Q: A phenylalanine on a loop, flanked by prolines and small residues, is the most distinctive feature of this site on CheW, a purine-binding chemotaxis protein from Myxococcaceae.

The target sequence, possibly one domain of the protein: MMNAGTQVRAEPYLHFVVGGEHYAAPSARVAEVVPEAHVEPVRDAPPHVRGVLVQEGHPVPVVDLSRLLGQALRTVKARPTVVVAQVQCCGEPLRLGLAVDGVGGPLELSSRDVVPAPSFGAAVPVDFLVGMGRHGEGLVLLMDVERVLSEPQLHTALKLVSGSGPSHRS

The starting design, an 86-residue minibinder: NREERRERFEEYFEKFKEWFLKYMKDDPFIRRAPKTLFRVYARIFFRYFGDYDDDFFEDLDDDDGEFDEDDAEYWFKRLRNFFRRR

Predicted complex (target, then binder):
Amino acid sequence: MMNAGTQVRAEPYLHFVVGGEHYAAPSARVAEVVPEAHVEPVRDAPPHVRGVLVQEGHPVPVVDLSRLLGQALRTVKARPTVVVAQVQCCGEPLRLGLAVDGVGGPLELSSRDVVPAPSFGAAVPVDFLVGMGRHGEGLVLLMDVERVLSEPQLHTALKLVSGSGPSHRS
Amino acid sequence: NREERRERFEEYFEKFKEWFLKYMKDDPFIRRAPKTLFRVYARIFFRYFGDYDDDFFEDLDDDDGEFDEDDAEYWFKRLRNFFRRR
Repeated sequence: MMNAGTQVRAEPYLHFVVGGEHYAAPSARVAEVVPEAHVEPVRDAPPHVRGVLVQEGHPVPVVDLSRLLGQALRTVKARPTVVVAQVQCCGEPLRLGLAVDGVGGPLELSSRDVVPAPSFGAAVPVDFLVGMGRHGEGLVLLMDVERVLSEPQLHTALKLVSGSGPSHRS
Repeated sequence: NREERRERFEEYFEKFKEWFLKYMKDDPFIRRAPKTLFRVYARIFFRYFGDYDDDFFEDLDDDDGEFDEDDAEYWFKRLRNFFRRR
């Protein structure tokens, strides 16, 4: 009864949209959804780092999922929806904000609704897309939010929000 | 180097094409949104191999209705040709 860690089971998901495409992540990995978030830009950040969001006195780096998903450069929304994910970095829990275009309603998926995503081997890092799920008449792509950034990318994002501090915006 | 990047691209391109064509034929999830799956994975190829060009998808409309094997062969050929010129 203990070996279900590798099988997809019915569990709740948060549905979200990036670039007109539909994604979902396990709700257990989502700490909070902040609509119309106030994200302060950080100077000299890489293109995928939007800035910093302060949650209960703690800075949370915010990345642009559209850029991480290979989508075109777009005008950055002034107040994006941010999905705050709980991730691990070097064995320490931390929060990472994911800027998305919108959040859908709750979504429950069973193993009948899900097919595994393809494996291309170690050389193409698409392992953050772990499956494809049924959603109404369409499809959602299942995302493992802990795999969206590598550990070095996470360290870089944390360093930017800690070392440079908020710029001149409030 | 450039030659290593090209060899890795060709390997991954063939795996992506093989997977997509197999699941397009046999998997009801792919037949519901084949254009969506092509766009998502092709965009990841743009990110990973360094050439971002949103114009590539200009002629791929958002309609999920009609995308058969001939359409797939056309778009995979376009994807390969785009990166071979680089």

How do the two fit together?

A: The binder's first helix lies against that residue, the target's Phe120. Its second helix approaches the target's Arg134 and Glu137, and its third runs from the target's Leu139 past Glu21 to Leu68. All structures and binding changes here are computed, not measured.

Q: Is changing the binder's Arg47 to Met bad news for binding?

A: Yes, predicted binding suffers. Arg47, in the third helix, rests against the target's Leu68 and hydrogen-bonds to its backbone. Methionine keeps the contact but cannot donate that bond, which probably explains the loss. The binder's Tyr52 also slips off the target's Gly70 and Gln71.

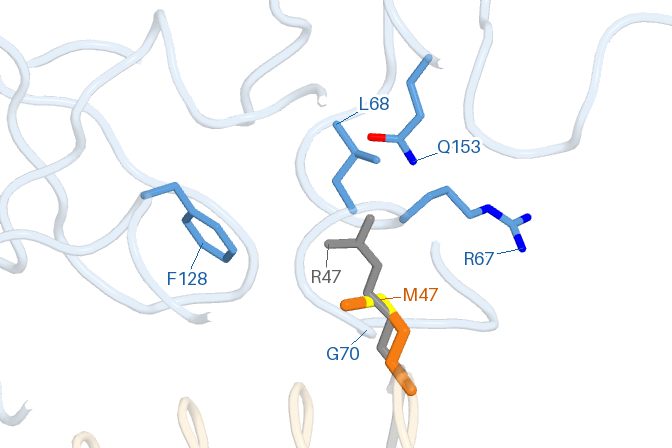
Arg47 to Met near the target's Arg67, Leu68 and Gly70, with the old side chain gray, the new one orange and target residues blue. These views use one predicted model apiece and draw its polar contacts as dashes; the discussion ignores those that don't recur across predictions.

Q: After Tyr12 to Ile, Arg47 to Leu and Tyr48 to Ile, how well does it bind?

A: Far less well, by prediction. The tyrosines, in the first and third helices, normally cover the target's Ala123 to Pro125. Both rings go, along with Arg47's hydrogen-bonding group, but the variant cannot be placed reliably and no single change can be blamed.

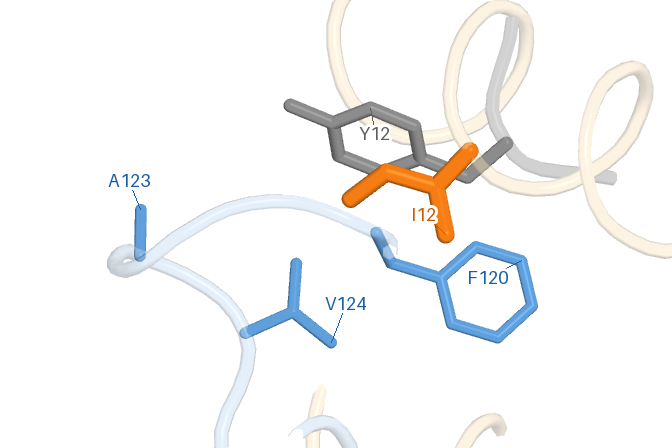
Tyr12 to Ile beside the target's Phe120, Ala123 and Val124.

Q: Is the variant with Phe16 to Leu, Leu37 to Phe and Arg43 to His stronger than the best design so far?

A: No, it is predicted to be much weaker. In the first helix, Leu16 loses the target's Phe120. In the third, the bulkier Phe37 trades the target's Leu139 for Leu141, and His43 bonds to the backbone of the target's Gly70. The whole binder shifts, so the effects are hard to separate.

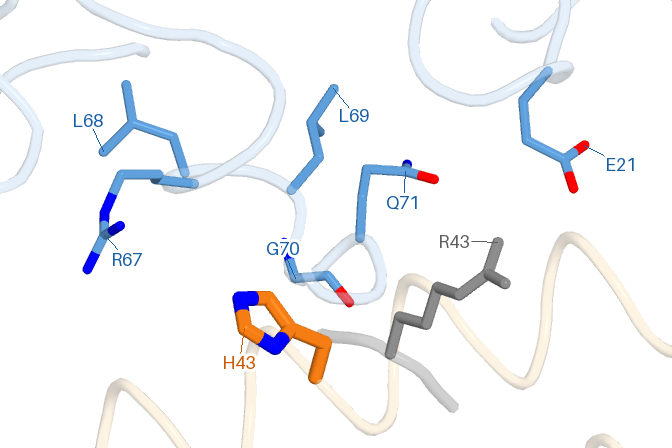
Arg43 to His near the target's Leu69, Gly70 and Gln71.

Q: Give me a call on Arg39 to Ile: keep, cut or indifferent?

A: Cut, since modelled binding worsens. Arg39, in the third helix, forms a salt bridge with the target's Glu21. Isoleucine is short and uncharged and only grazes that residue, so the missing bridge is a likely cause.

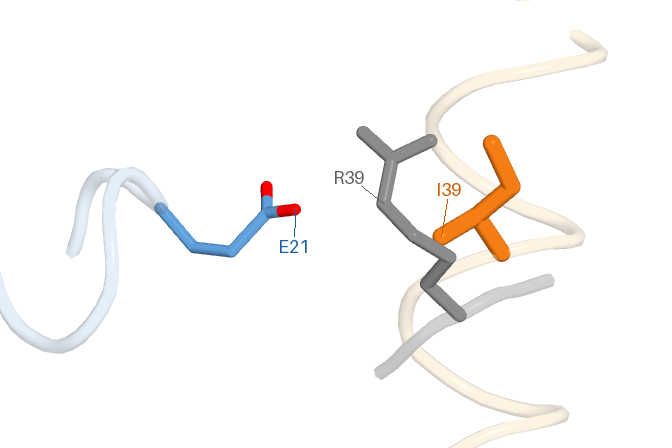
Arg39 to Ile opposite the target's Glu21.

Q: Do Glu7 to Arg, Lys25 to Arg and Arg39 to Lys spell trouble?

A: Yes, binding is expected to drop. Positions 7 and 25, in the first helix, make no lasting target contact before or after. Lys39 stays positive yet loses the bridge to the target's Glu21. Arginine's reach may matter as well as its charge, though this variant does not isolate that change.

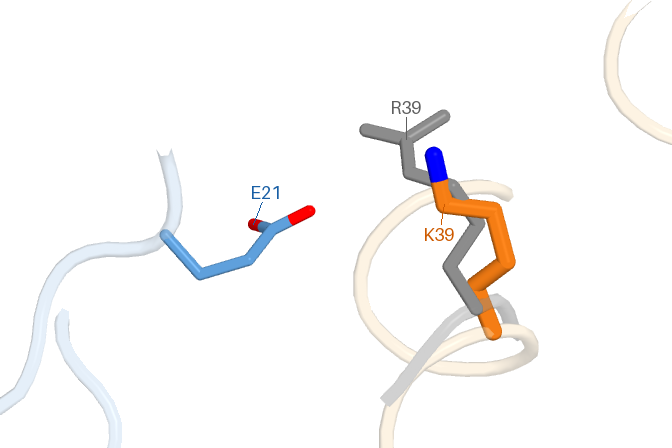
Arg39 to Lys opposite the target's Glu21.

Q: How well does it bind after Ala33 to His?

A: Better than before, the prediction says. Ala33, in the loop between the second and third helices, touches only the target's Leu139. Histidine keeps that contact, adds Gly138 and hydrogen-bonds to the backbone of Glu137. That apparently outweighs the backbone bonds the binder's Arg32 loses there. His33 is carried forward in the best design so far.

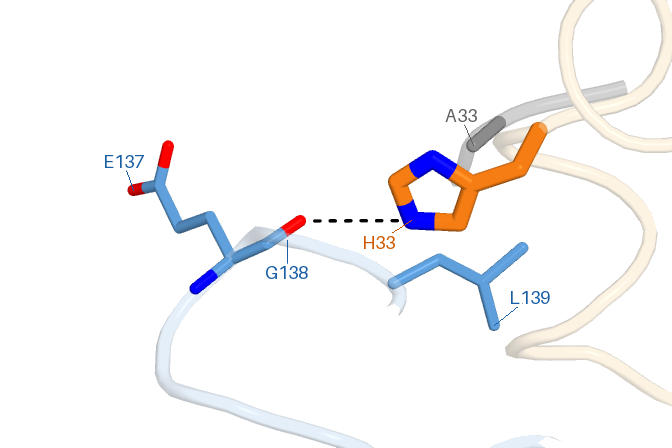
Ala33 to His beside the target's Glu137, Gly138 and Leu139.

Q: Does Lys15 to Glu make a stronger binder?

A: No, the two are predicted to be about equivalent. Lys15, in the first helix, leans on the target's Phe120. Glutamate does too, presumably through its carbon stem, and adds a hydrogen bond to the backbone of the target's Gly121 without evident benefit. Lys15 stays.

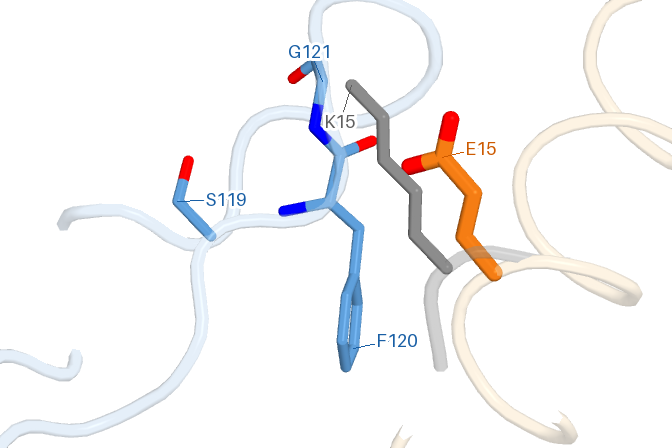
Lys15 to Glu near the target's Ser119, Phe120 and Gly121.

Q: What is the call on Lys15 to Glu, Phe16 to Met and Ile44 to Leu together?

A: Indifferent, as computed binding is roughly flat. Glu15 and Met16 both keep the target's Phe120. In the third helix, Leu44 retains the target's Leu69 and Val126 and adds Phe128. Nonpolar contact seems preserved, and none of these changes is adopted here.

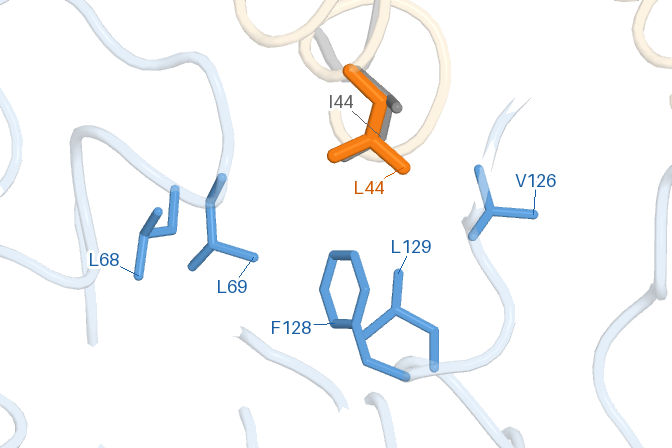
Ile44 to Leu among the target's Leu69, Val126 and Phe128.

Q: Is Arg43 to Ile bad news?

A: Yes, predicted binding falls sharply. In the best design so far, Arg43 lies against the target's Gly70 and forms a salt bridge with Glu21. Isoleucine touches the target's Leu69 and Gly70 but cannot pair with the acid. Extra nonpolar contact seems a poor substitute for a long, charged side chain.

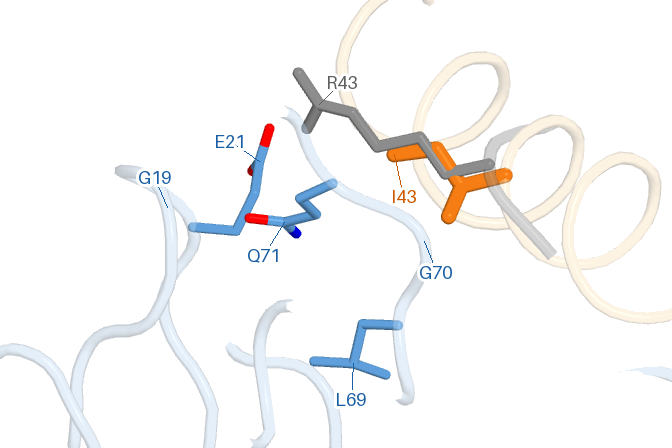
Arg43 to Ile near the target's Glu21, Leu69 and Gly70.

Q: Where does Tyr12 to Val leave binding?

A: Probably weaker than before, going by the model. Valine touches the target's Phe120 and Val124 just as tyrosine does, but a small side chain likely covers them less fully. Backbone hydrogen bonds also change elsewhere: the binder's Tyr48 loses the target's Pro125, and Arg47 switches from the target's Leu68 to Arg67.

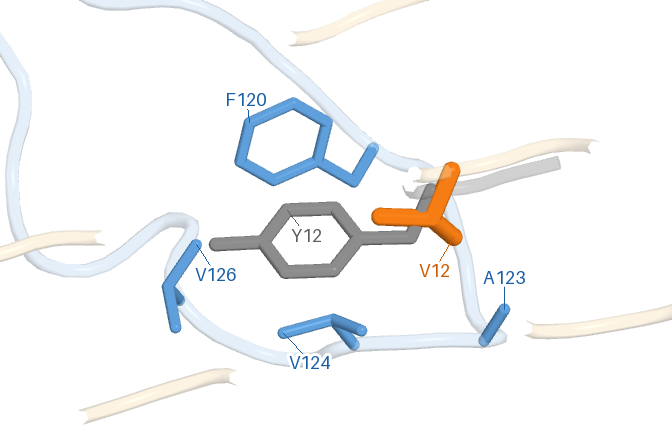
Tyr12 to Val beside the target's Phe120 and Val124.

Q: Is a variant with Arg32 to Lys, Ile44 to Leu and Tyr48 to His stronger than the best design so far?

A: Yes, it is predicted to be stronger. Arg32, in the second helix, sits near the like-charged Arg134 of the target, whereas Lys32 forms a salt bridge with the target's Glu137. Leu44 extends its nonpolar contact to the target's Leu129. His48 gives up a backbone bond to the target's Pro125 but touches both Pro125 and Val126. Trading repulsion for attraction plausibly helps, though the credit belongs to the set. All three are carried forward with His33.

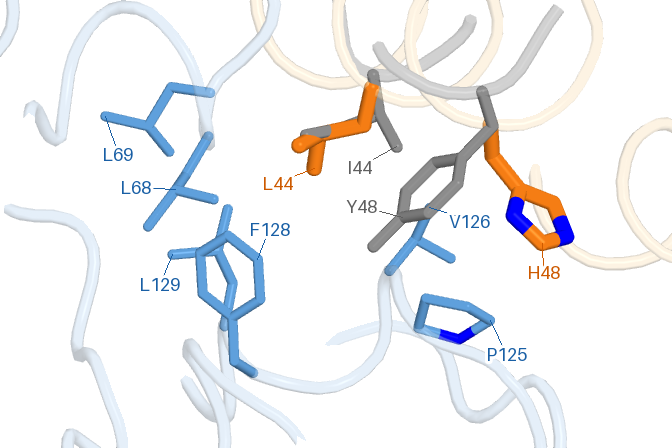
Ile44 to Leu and Tyr48 to His near the target's Leu69, Pro125, Val126 and Leu129.

Q: Keep, cut or indifferent on Tyr12 to Glu, Phe16 to Met and Arg47 to Glu?

A: Cut, because modelled binding is far worse. Glu12 and Met16 still reach the target's Phe120, but Glu12 puts a charge against a nonpolar patch. Glu47 cannot donate arginine's hydrogen bond to the backbone of the target's Arg67, and it loses contact with Leu68. Several changes may contribute.

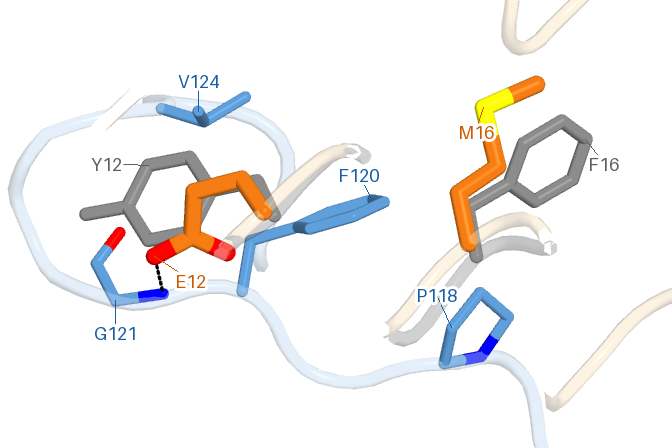
Tyr12 to Glu and Phe16 to Met around the target's Pro118, Phe120 and Val124.

Q: Does Tyr12 to Glu hurt on its own?

A: Yes, predicted binding suffers, though less than with the trio. Glutamate keeps the target's Phe120 and Val124 and adds Gly121 and Ala123, so touching more residues is no guarantee. Taken with the valine result, this suggests the patch prefers a broad aromatic ring.

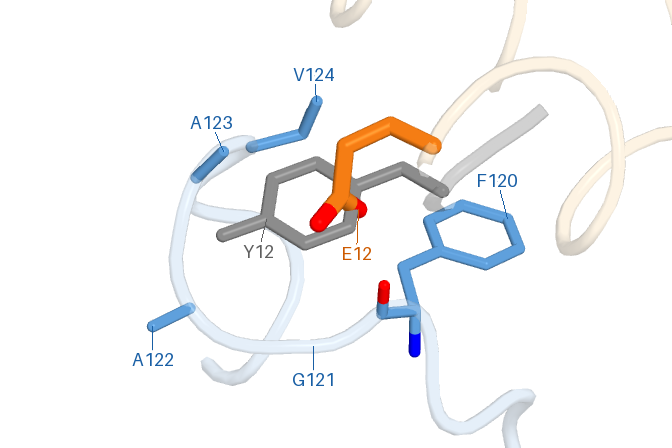
Tyr12 to Glu near the target's Phe120, Gly121, Ala123 and Val124.

Q: How well does the best design so far bind after Lys15 to Glu?

A: Much less well, according to the prediction. Glutamate now only brushes the target's Ser119 and Phe120. The binder's Trp19 loses the target's Pro116 and Ala117, and its Tyr41 loses Met132. The contacts do not show why the same change behaves differently here, but a neutral result on one design need not transfer to another.

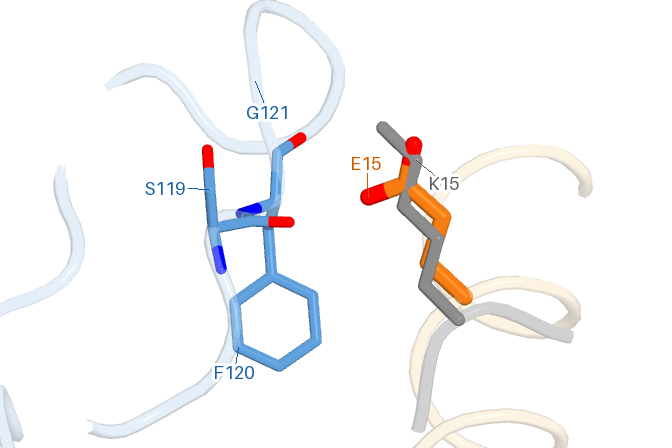
Lys15 to Glu beside the target's Ser119, Phe120 and Gly121.

Q: Do Phe29 to Leu, Leu37 to Asn and Asp54 to Tyr give a stronger binder?

A: No, the computed result is far weaker. Phe29, in the second helix, and Leu37 both cover the target's Leu139, and neither the smaller Leu29 nor the polar Asn37 does. In the fourth helix, Asp54 skims the target's Ala72, while Tyr54 finds no lasting partner. The binder shifts, and its Tyr12, Lys15 and Phe16 all leave the target's Phe120. Lost nonpolar cover may be unseating it.

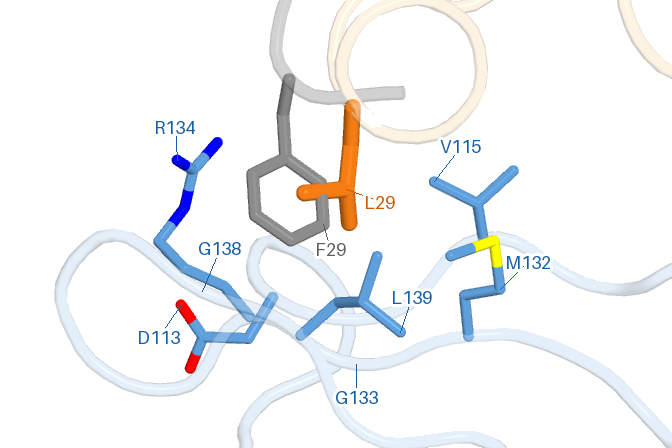
Phe29 to Leu near the target's Val115, Arg134 and Leu139.

Q: And your call on Thr36 to Lys, Arg39 to Ile and Arg43 to Tyr?

A: Cut, as predicted binding worsens greatly. Beforehand, these third-helix residues meet the target in turn: Thr36 touches Leu139, Arg39 grazes Glu21, and Arg43 lies along Gly70 and Gln71. The variant has no trustworthy placement, so its contacts are unknown. Losing both arginines fits the earlier setbacks, but Lys36 could also contribute.

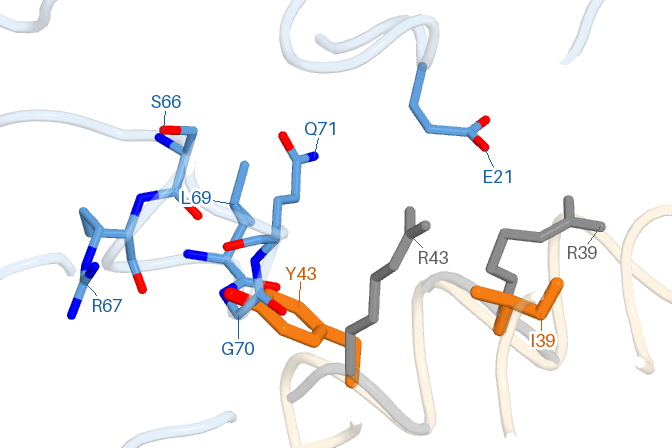
Arg43 to Tyr and Arg39 to Ile, laid onto the earlier design's pose, near the target's Glu21, Gly70 and Gln71.

Q: Which design is best overall?

A: The one combining Arg32 to Lys, Ala33 to His, Ile44 to Leu and Tyr48 to His. It is predicted to bind far better than the start, with a confidently modelled interface.

Its sequence: NREERRERFEEYFEKFKEWFLKYMKDDPFIRKHPKTLFRVYARLFFRHFGDYDDDFFEDLDDDDGEFDEDDAEYWFKRLRNFFRRR

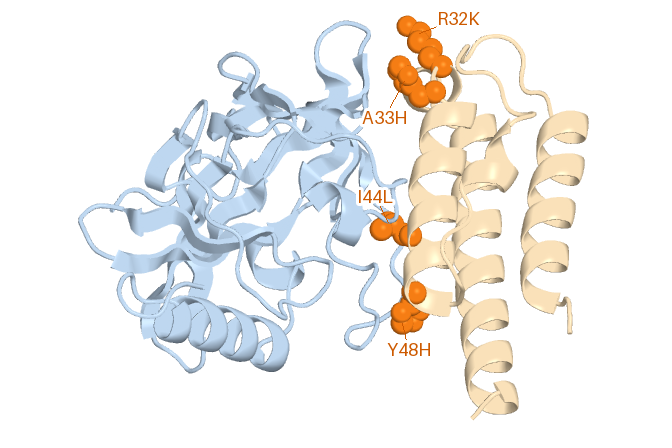
The whole final complex, with the target pale blue, the binder pale orange and side chains that differ from the start as orange spheres.

Q: What does this target want from a binder?

A: The predictions favor broad nonpolar cover with well-placed polar groups around it. At the target's Phe120, that means an aromatic ring at binder position 12, supported by Lys15, Phe16 and Tyr41. The binder's Trp19, Phe29 and Leu37 cover the surface from the target's Pro118 through Met132 to Leu139, while Leu44 and His48 meet the target's Val126, although several of these are never changed alone.

Near the target's Glu137, the predictions favor histidine at binder position 33 to bond with the backbone and, less certainly, lysine at 32 to pair with the acid. They also favor arginines at binder positions 39, 43 and 47, facing the target's Glu21 and its Arg67 to Gln71 stretch. They argue against making those arginines nonpolar, shrinking or charging Tyr12, placing glutamate at 15 in the final design, or thinning the cover over the target's Leu139.